Substitutions in a minibinder against an aldehyde-activating protein

A methionine on one strand of the target, an aldehyde-activating protein from Pseudomonadota, lies where the first and third helices of a 64-residue minibinder meet its surface. The binder's second helix rests against a nearby target loop. The structures and the effects on binding described here are computed, so they are presumably fair estimates but are not measurements.

Target sequence: MRPCSNRSFPPSMKEHPMSQHQGQCHCGAIRYLLKMKPMRVVNCHCNFCRSHTGAPFSTFAAVAQTRFEIEMGEEHLSRYKVGERGIKHFCSQCGTPLFNQNHKFPGLNMVYLGTLANAHNFTPAINVWCDSKLDWVDGVGTIESKGQGVERS

Starting binder: DLKYFKPEDREEVRKMLAAMKHYIMNGGDSDLSEKEGHKLYKRLLRKFKENELTEAYMWDTLNQ

Folding the sequences together gives this model.
């Protein structure tokens, strides 16, 4: 039933490559690796998440800090301390938010899902701070959709 | 399975792992306050270290 496991891969690739997940900032100066599948994928609708990105909500992959590695560009990783609640990490070159460390979740990095190369493989499992959620978010799939940009009439 | 833990620690560790996982999986919205969640993390990590297990192993166990 199982495929033959004696097929060799290059040393940088595993027999099950989906156990490691790569990500980067927009400009590529910072690259990171998740050495575990995310423990949870979360949509956070709080006002802080909205204001700091300008997006209607933030989607995070929760990953243990011990399984998160900056592979390249750590010198470009900037930090913004949010009072006593946490530290926002972003690229100093392009501004891309990469991950947050929050006192509420000790030992975890909350990684911005959209910076993962395989982001499409992960589905949010829970919405938090829904008291602050924008009303239209529940109906986003019912809004007129285009495969690409809007055409001129 | 908690086979690498001293037998006397296994039930306590099992309960702490379940509580920590529940806290994380519910986005911190659980019966535990933020302060209690932080204390649980520290106690769980202490138990792993007392049994010569790493924090990385603790997180791998939680992610089972």
């Amino acid at each position: 039933m199982r495929p033959c496991s004696n097929r060799s891969f290059p040393p940088s690739m595993k027999e099950h490559p989906m156990s490691q997940h790569q990500g980067q900032c927009h400009c590529g100066a910072i690259r990171y690796l998740l050495k575990m599948k995310p423990m949870r994928v979360v949509n956070c609708h709080c006002n802080f998440c909205r204001s700091h990105t300008g997006a209607p909500f933030s989607t995070f992959a929760a990953v243990a800090q011990t399984r998160f590695e900056i592979e390249m560009g750590e010198e470009h990783l900037s930090r913004y301390k949010v009072g006593e609640r946490g530290i926002k990490h972003f690229c100093s070159q392009c501004g891309t938010p990469l991950f947050n460390q929050n006192h509420k979740f000790p030992g975890l990095n909350m990684v911005y899902l959209g910076t993962l190369a395989n982001a499409h493989n992960f589905t949010p499992a829970i919405n938090v701070w829904c008291d602050s959620k924008l009303d239209w978010v529940d109906g986003v799939g019912t809004i007129e959709s285009k495969g690409q940009g809007v055409e001129r009439s | 399975d908690l086979k690498y833990f001293k037998p006397e620690d296994r039930e306590e560790v099992r309960k702490m792992l379940a509580a920590m996982k529940h806290y994380i999986m519910n986005g911190g919205d659980s019966d535990l306050s933020e302060k209690e969640g932080h204390k649980l993390y520290k106690r769980l990590l202490r138990k792993f270290k007392e049994n010569e297990l790493t924090e990385a192993y603790m997180w791998d166990t939680l992610n089972q």

Each mutant is made from the running best, initially the starting binder, and is compared with it. All substitutions are in the binder.

1. Y41I and N63K replace Tyr41, which lies against target Pro106 and Gly107, and Asn63, which touches target Met36 and Met39 and hydrogen-bonds to the Lys37 backbone. The mutant is a far poorer predicted binder. It has no reliable docked position, so the contacts cannot show which substitution is responsible.

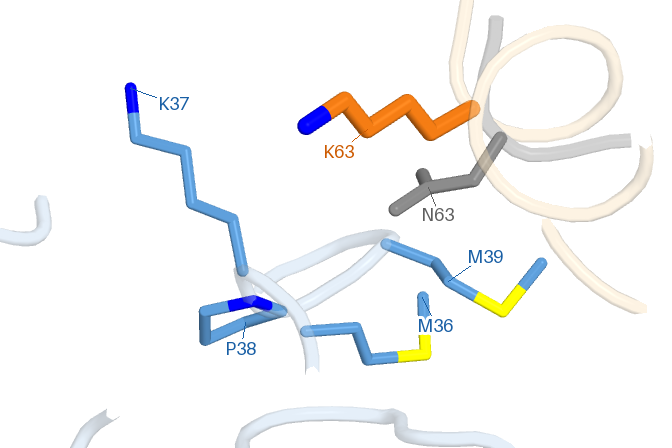
N63K beside target Met36, Lys37, Pro38 and Met39, with the old side chain in gray, the new one in orange and target residues in blue. Throughout, dashed lines are the polar contacts of just the one model drawn; the description keeps to bonds found in a majority of the models.

2. K3E, G27M and Y41R change Lys3, which has no lasting target contact, Gly27, a loop residue that grazes target Lys104, Phe105, Ile126 and Val128, and Tyr41, on target Pro106 and Gly107. The modelled interaction gets stronger, and all three pass into the running best. Met27 settles against target Val42, Phe105, Met110 and Val128, while Arg41 retains Pro106. Covering this hydrophobic patch with a flexible, nonpolar side chain is a likely reason, although G27M is not tested alone.

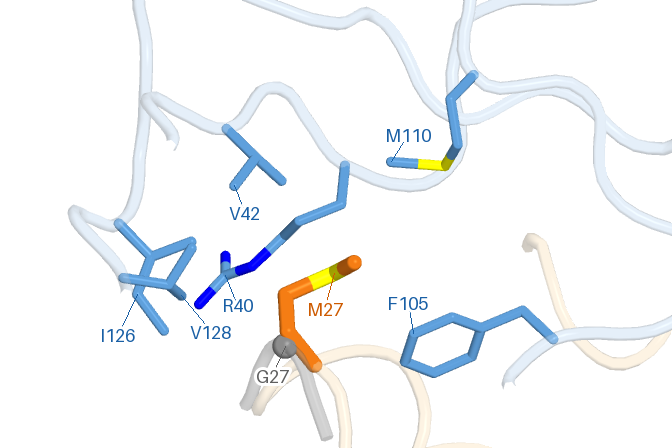
G27M among target Val42, Phe105, Met110 and Val128.

3. Y23I replaces the helix 1 tyrosine that rests on target Phe105. The predicted loss is large. Ile23 makes no steady contact with the target, and binder Asn63 loses some of its hydrogen bonding to target Lys37. A short, branched side chain probably cannot reach Phe105 as the aromatic ring does.

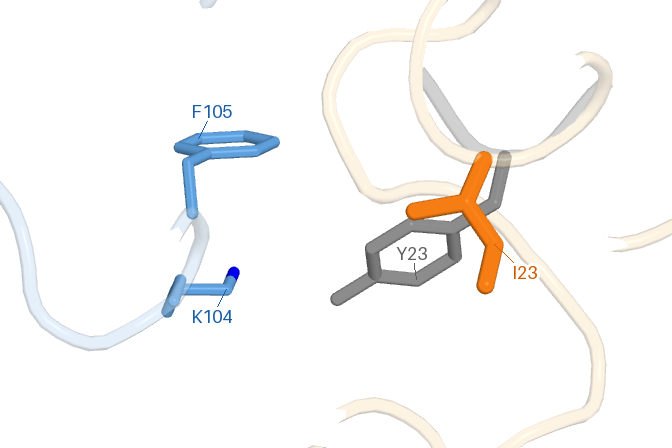
Y23I with target Lys104 and Phe105.

4. L62I and N63S alter the end of helix 3, where Leu62 brushes target Met39, and Asn63 touches target Met36 and Met39 and hydrogen-bonds with Lys37. Together they are predicted to weaken binding. Ile62 and Ser63 both contact Met39, but the bonds to Lys37 and the Met36 contact disappear. Serine may be too short to stand in for the asparagine amide.

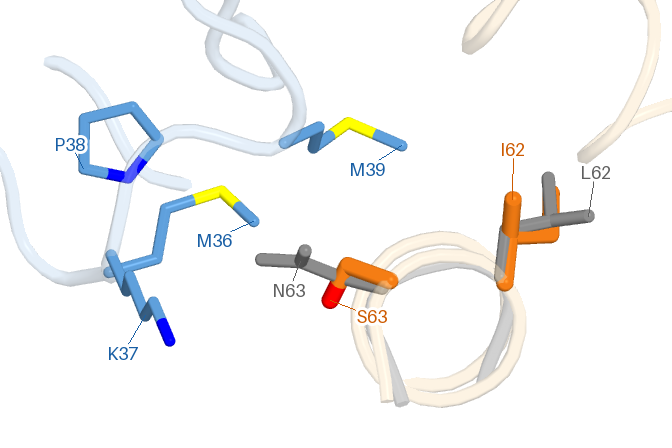
N63S and L62I along target residues Met36 to Met39.

5. L2K, M25F and N63A replace Leu2, with no stable target contact, Met25, against target Arg40, and Asn63, bonded to target Lys37. The result is a poorer predicted binder. Phe25 preserves both the packing on Arg40 and the hydrogen bond that its backbone makes to it, whereas Ala63 only skims target Met36 and Met39. As in mutant 4, the missing Lys37 bonds are a plausible cause.

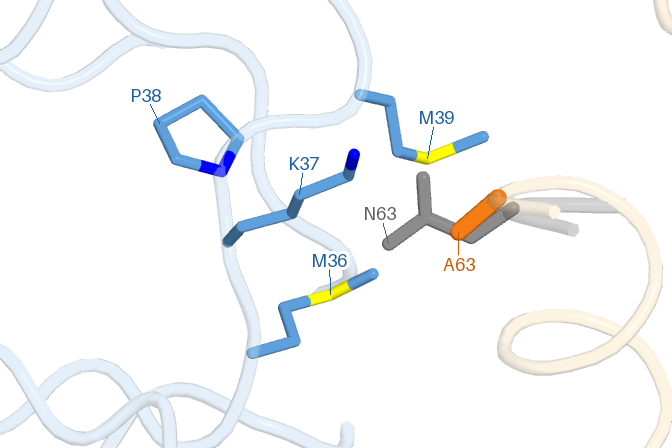
N63A with target Met36, Lys37, Pro38 and Met39.

6. E52G and W59Y change Glu52, a loop residue without a steady target partner, and Trp59, which sits against target Met39, Ala64, Gly107 and Leu108. The pair is predicted to strengthen binding, and the mutant becomes the running best. Tyr59 keeps that packing and adds a hydrogen bond to the target Pro106 backbone. Binder Arg41 also bonds there, and binder Tyr23 bonds to the target Lys104 backbone. These polar contacts may explain the gain, but a contribution from Gly52 cannot be excluded.

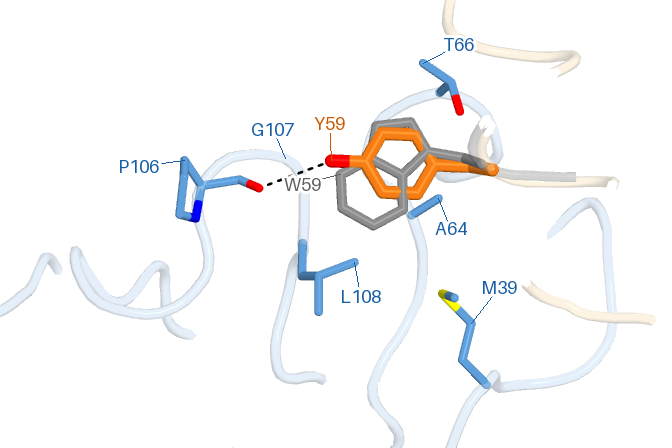
W59Y near target Met39, Ala64, Pro106, Gly107 and Leu108.

7. M25E and E34Q replace Met25, on target Arg40, and Glu34, which touches target Lys104 and forms a salt bridge with Arg85. The modelled interaction gets much weaker. Gln34 still meets Lys104 but loses the salt bridge, and Glu25 keeps the Arg40 contacts without forming one. The lost charge pair, the cost of drawing a carboxylate out of water, or both could be responsible.

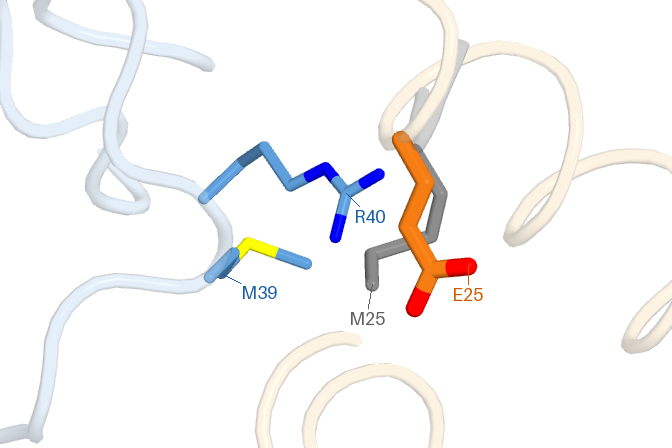
M25E beside target Met39 and Arg40.

8. M27P, E34D and Y57D affect Met27 in the target's hydrophobic patch, Glu34 at target Arg85 and Lys104, and Tyr57 on target Pro11. A large predicted loss follows. Pro27 holds target Val42 and Phe105 but not Met110 or Val128, Asp34 pairs with Lys104 instead of Arg85, and Asp57 has no lasting contact. Reduced nonpolar packing probably contributes, though the three effects cannot be separated.

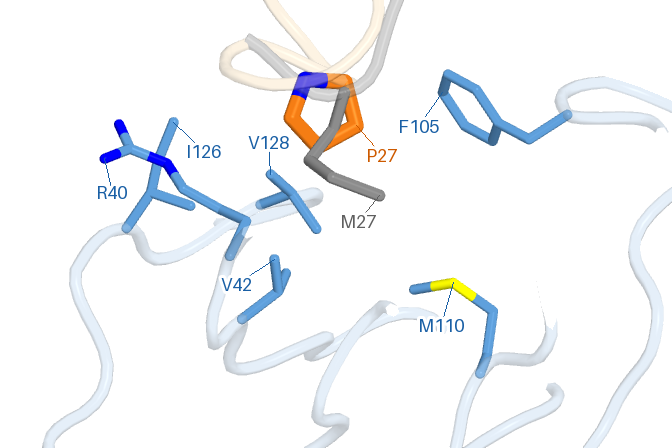
M27P with target Val42, Phe105, Met110 and Val128.

9. L62F enlarges a helix 3 residue that only grazes target Met39. This mutant is a much poorer predicted binder. Binder Phe62 and Met25 now contact Met39, but binder Ile24 no longer does, Tyr59 leaves target Gly107, and the Asn63 backbone loses its bond to target Lys37. The ring appears to make its contact by displacing its neighbours.

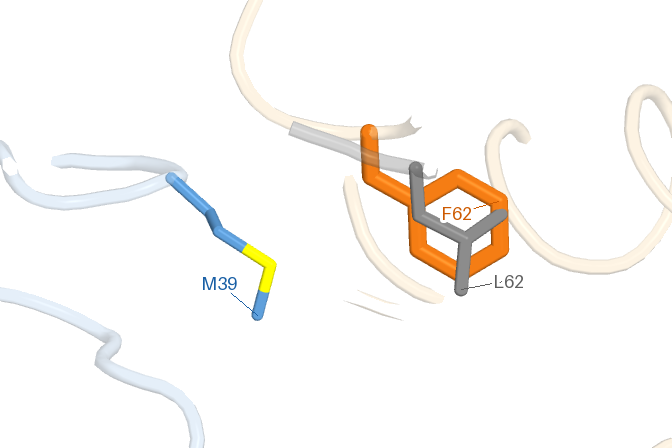
L62F next to target Met39.

10. M27D exchanges the methionine on target Val42, Phe105, Met110 and Val128 for aspartate. The substitution is predicted to weaken binding greatly. Asp27 gains a salt bridge with target Lys104 but gives up Val42 and Met110. Because it is the only change, it suggests that nonpolar coverage here is worth more than an added charge pair.

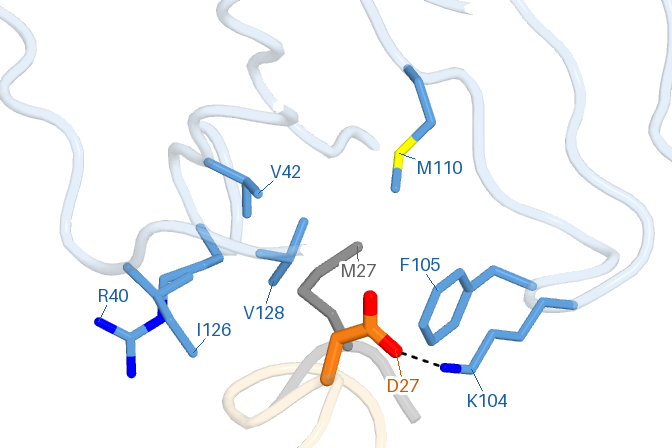
M27D among target Val42, Lys104, Phe105, Met110 and Val128.

11. A56D, Y59W and N63Q all lie in helix 3, where Ala56 touches target Thr66, Tyr59 bonds to the target Pro106 backbone, and Asn63 engages target Met36, Lys37 and Met39. The modelled interaction becomes far weaker. Asp56 adds a hydrogen bond to Thr66 and a salt bridge with target Arg67, but Trp59 lacks the Pro106 bond. Gln63 bonds to the target backbone while leaving both methionines, so its extra length may fit poorly, though no substitution is isolated.

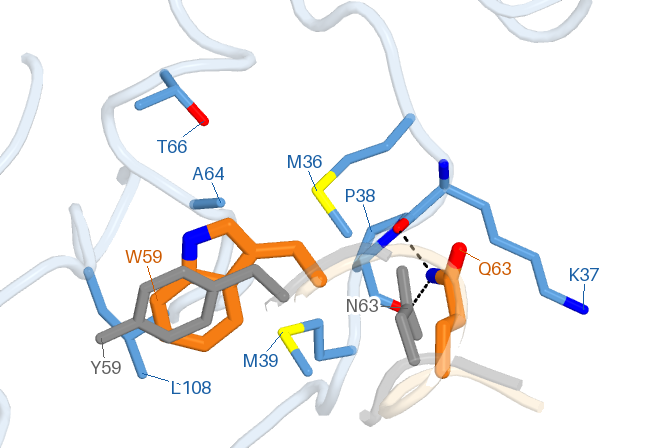
Y59W and N63Q with target Met36, Lys37, Met39, Ala64 and Leu108.

12. R41A, A56R and Y57F replace the binder residues on target Pro106, Thr66 and Pro11, respectively. The outcome is a large predicted loss. Ala41 scarcely reaches Pro106 and makes no bond to it, Arg56 puts a positive charge close to target Arg67, and Phe57 has no steady contact. Lost packing and charge repulsion are both plausible causes.

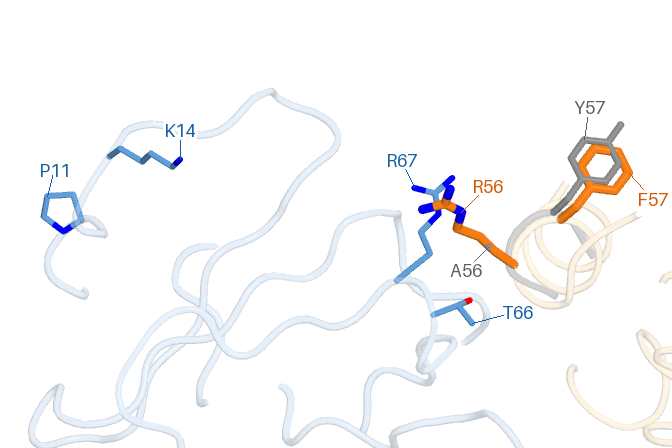
A56R and Y57F near target Pro11, Lys14, Thr66 and Arg67.

13. Y23T, Y57F and N63S change Tyr23 at target Lys104 and Phe105, Tyr57 at target Pro11, and Asn63 at target Met36, Lys37 and Met39. Binding is predicted to weaken sharply, and the binder cannot be placed with confidence. Mutants 3 to 5 suggest that the changes at positions 23 and 63 could both contribute.

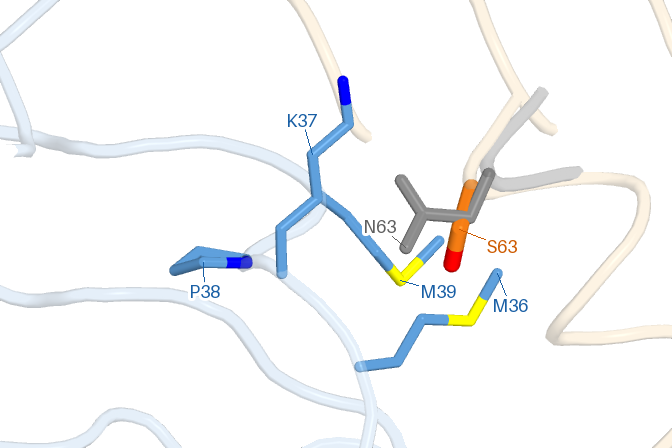
N63S beside target Met36, Lys37, Pro38 and Met39.

14. L53A and L62S shorten Leu53, which lies on target Pro11, and Leu62, which lightly touches target Met39. The mutant is a far poorer predicted binder, with no dependable arrangement on the target. The leucines might help support the binder's own fold, but there are no contacts from which to judge.

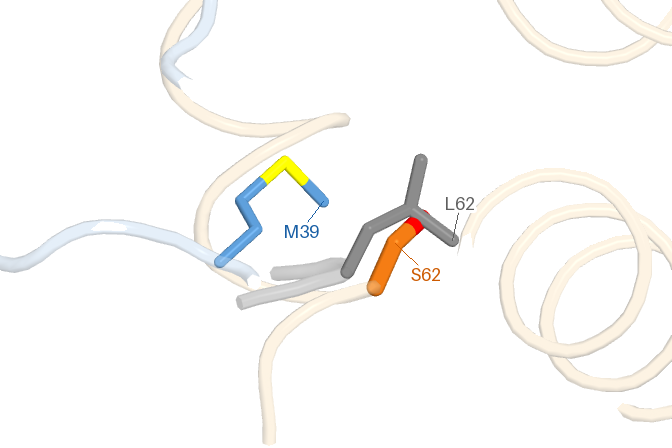
L62S with target Met39.

15. Y59T and T61N replace Tyr59, set against target Met39, Ala64 and Pro106 to Leu108, and Thr61, which has no regular target partner. The modelled interaction gets much weaker, and the geometry of the complex is uncertain. Removal of the aromatic ring is the likelier cause, since threonine cannot span the same surface.

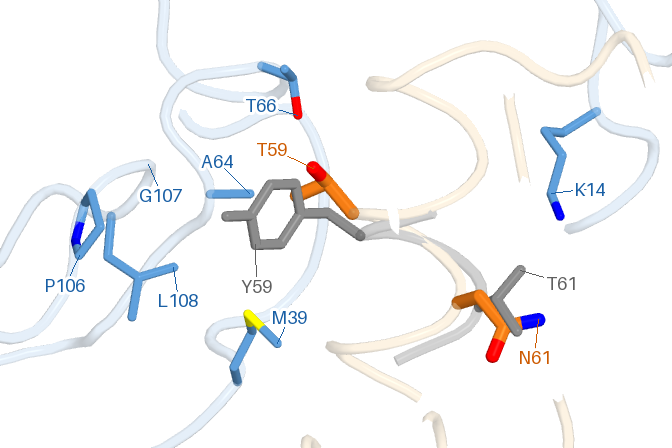
Y59T and T61N laid onto the running best's pose, with target Met39, Ala64, Pro106 and Leu108.

16. N26R, R41D and N63V alter Asn26, which skims target Ile126, Arg41, on target Pro106, and Asn63, bonded to target Lys37. The predicted loss is large, and no trustworthy complex emerges. Valine lacks the amide, and aspartate cannot donate a hydrogen bond to a backbone carbonyl as arginine can, but either explanation is conjecture.

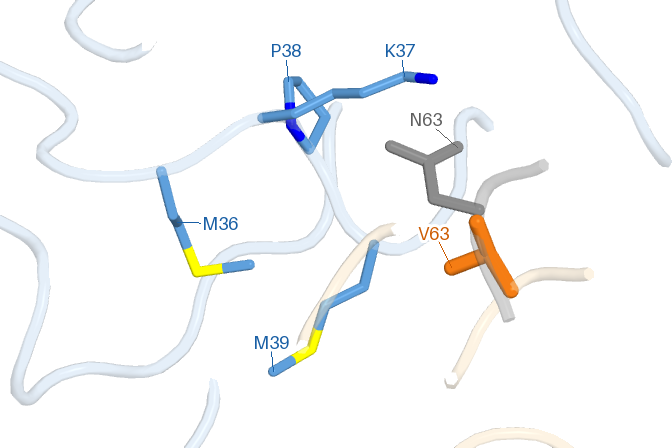
N63V along target residues Met36 to Met39.

17. G37V adds a side chain at a helix 2 position with no steady target contact. The mutant is a better predicted binder and becomes the running best. Val37 rests on target Pro106, and binder Ile24, Met27 and Glu34 gain contacts with target Leu108, Arg40 and His103, respectively. Binder Arg41 and Tyr59 lose their hydrogen bonds to the Pro106 backbone, so the added packing appears to outweigh them.

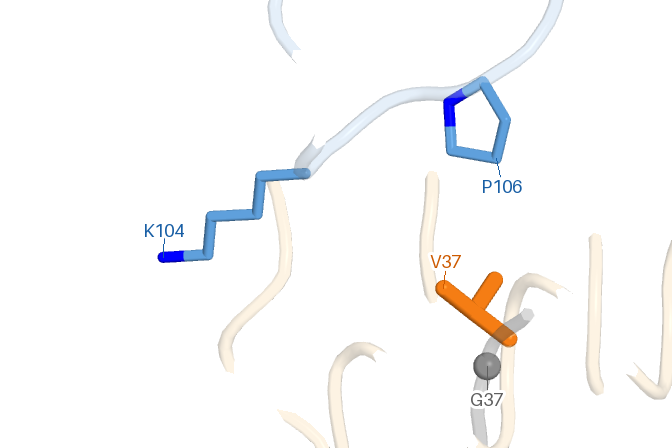
G37V beside target Lys104 and Pro106.

18. Y59W restores tryptophan where Tyr59 now touches target Met39, Ala64 and Leu108. Predicted binding is essentially unchanged, and the running best keeps tyrosine. Trp59 covers the same residues and also target Gly107. With the tyrosine's hydrogen bond already absent, either ring seems to serve.

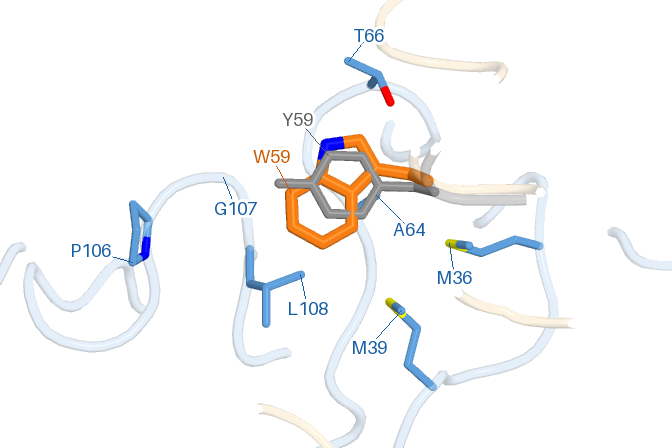
Y59W among target Met39, Ala64, Gly107 and Leu108.

19. A56H and D60W replace Ala56, which now only brushes target Thr66 and Arg67, and Asp60, which forms a salt bridge with Arg67. They are predicted to weaken binding greatly. His56 lies against Arg67 and hydrogen-bonds to it, while Trp60 merely grazes target His16. The new bond probably fails to make up for the salt bridge, although neither substitution is tested alone.

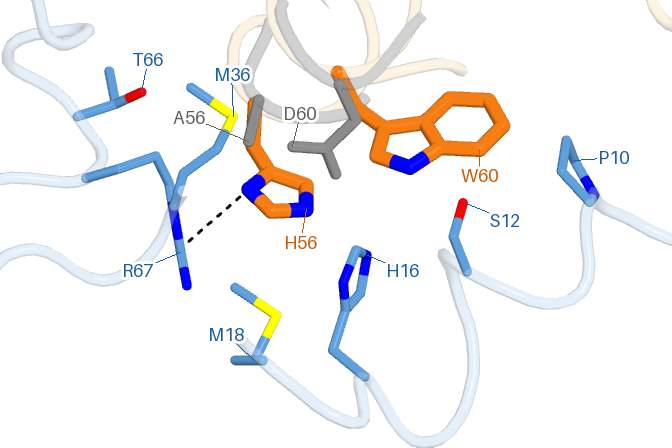
D60W and A56H with target His16, Met36, Thr66 and Arg67.

Mutant 17 is the best design overall and a far better predicted binder than the start. It carries K3E, G27M, G37V, Y41R, E52G and W59Y.

Final binder: DLEYFKPEDREEVRKMLAAMKHYIMNMGDSDLSEKEVHKLRKRLLRKFKENGLTEAYMYDTLNQ

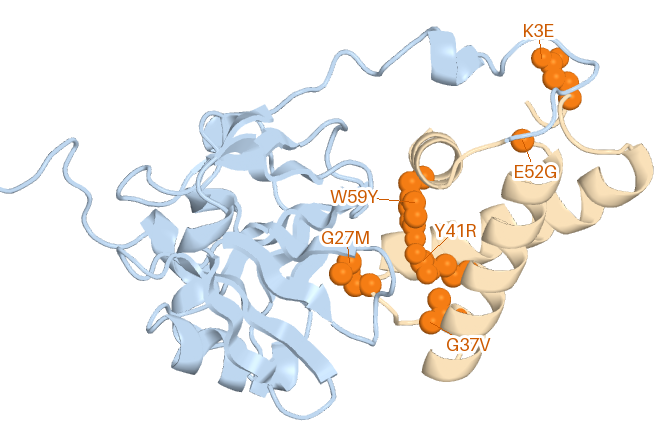
The whole final complex, with the target in pale blue, the binder in pale orange and side chains that differ from the start as orange spheres.

The predictions favor a binder that covers this target's nonpolar surfaces. The clearest evidence, from single substitutions, supports an aromatic ring at binder position 23 against target Phe105, a long hydrophobic side chain at 27 across target Val42, Phe105, Met110 and Val128, and a small one such as valine at 37 on target Pro106. Position 59 accepts tyrosine or tryptophan over target Met39, Ala64 and Leu108. Binder Ile24 and His38 also sit in the interface, but are never varied.

Less directly, the predictions favor keeping the polar contacts around this core: asparagine at 63 for hydrogen bonds with target Lys37, an acid at 60 opposite target Arg67, glutamate at 34 beside target His103 and Lys104, and a side chain at 41 long enough to reach target Pro106. They disfavor aspartate at 27 and phenylalanine at 62, and probably also a small residue at 59 or a positive charge beside target Arg67. A new contact tends not to improve predicted binding when it costs the packing already in place.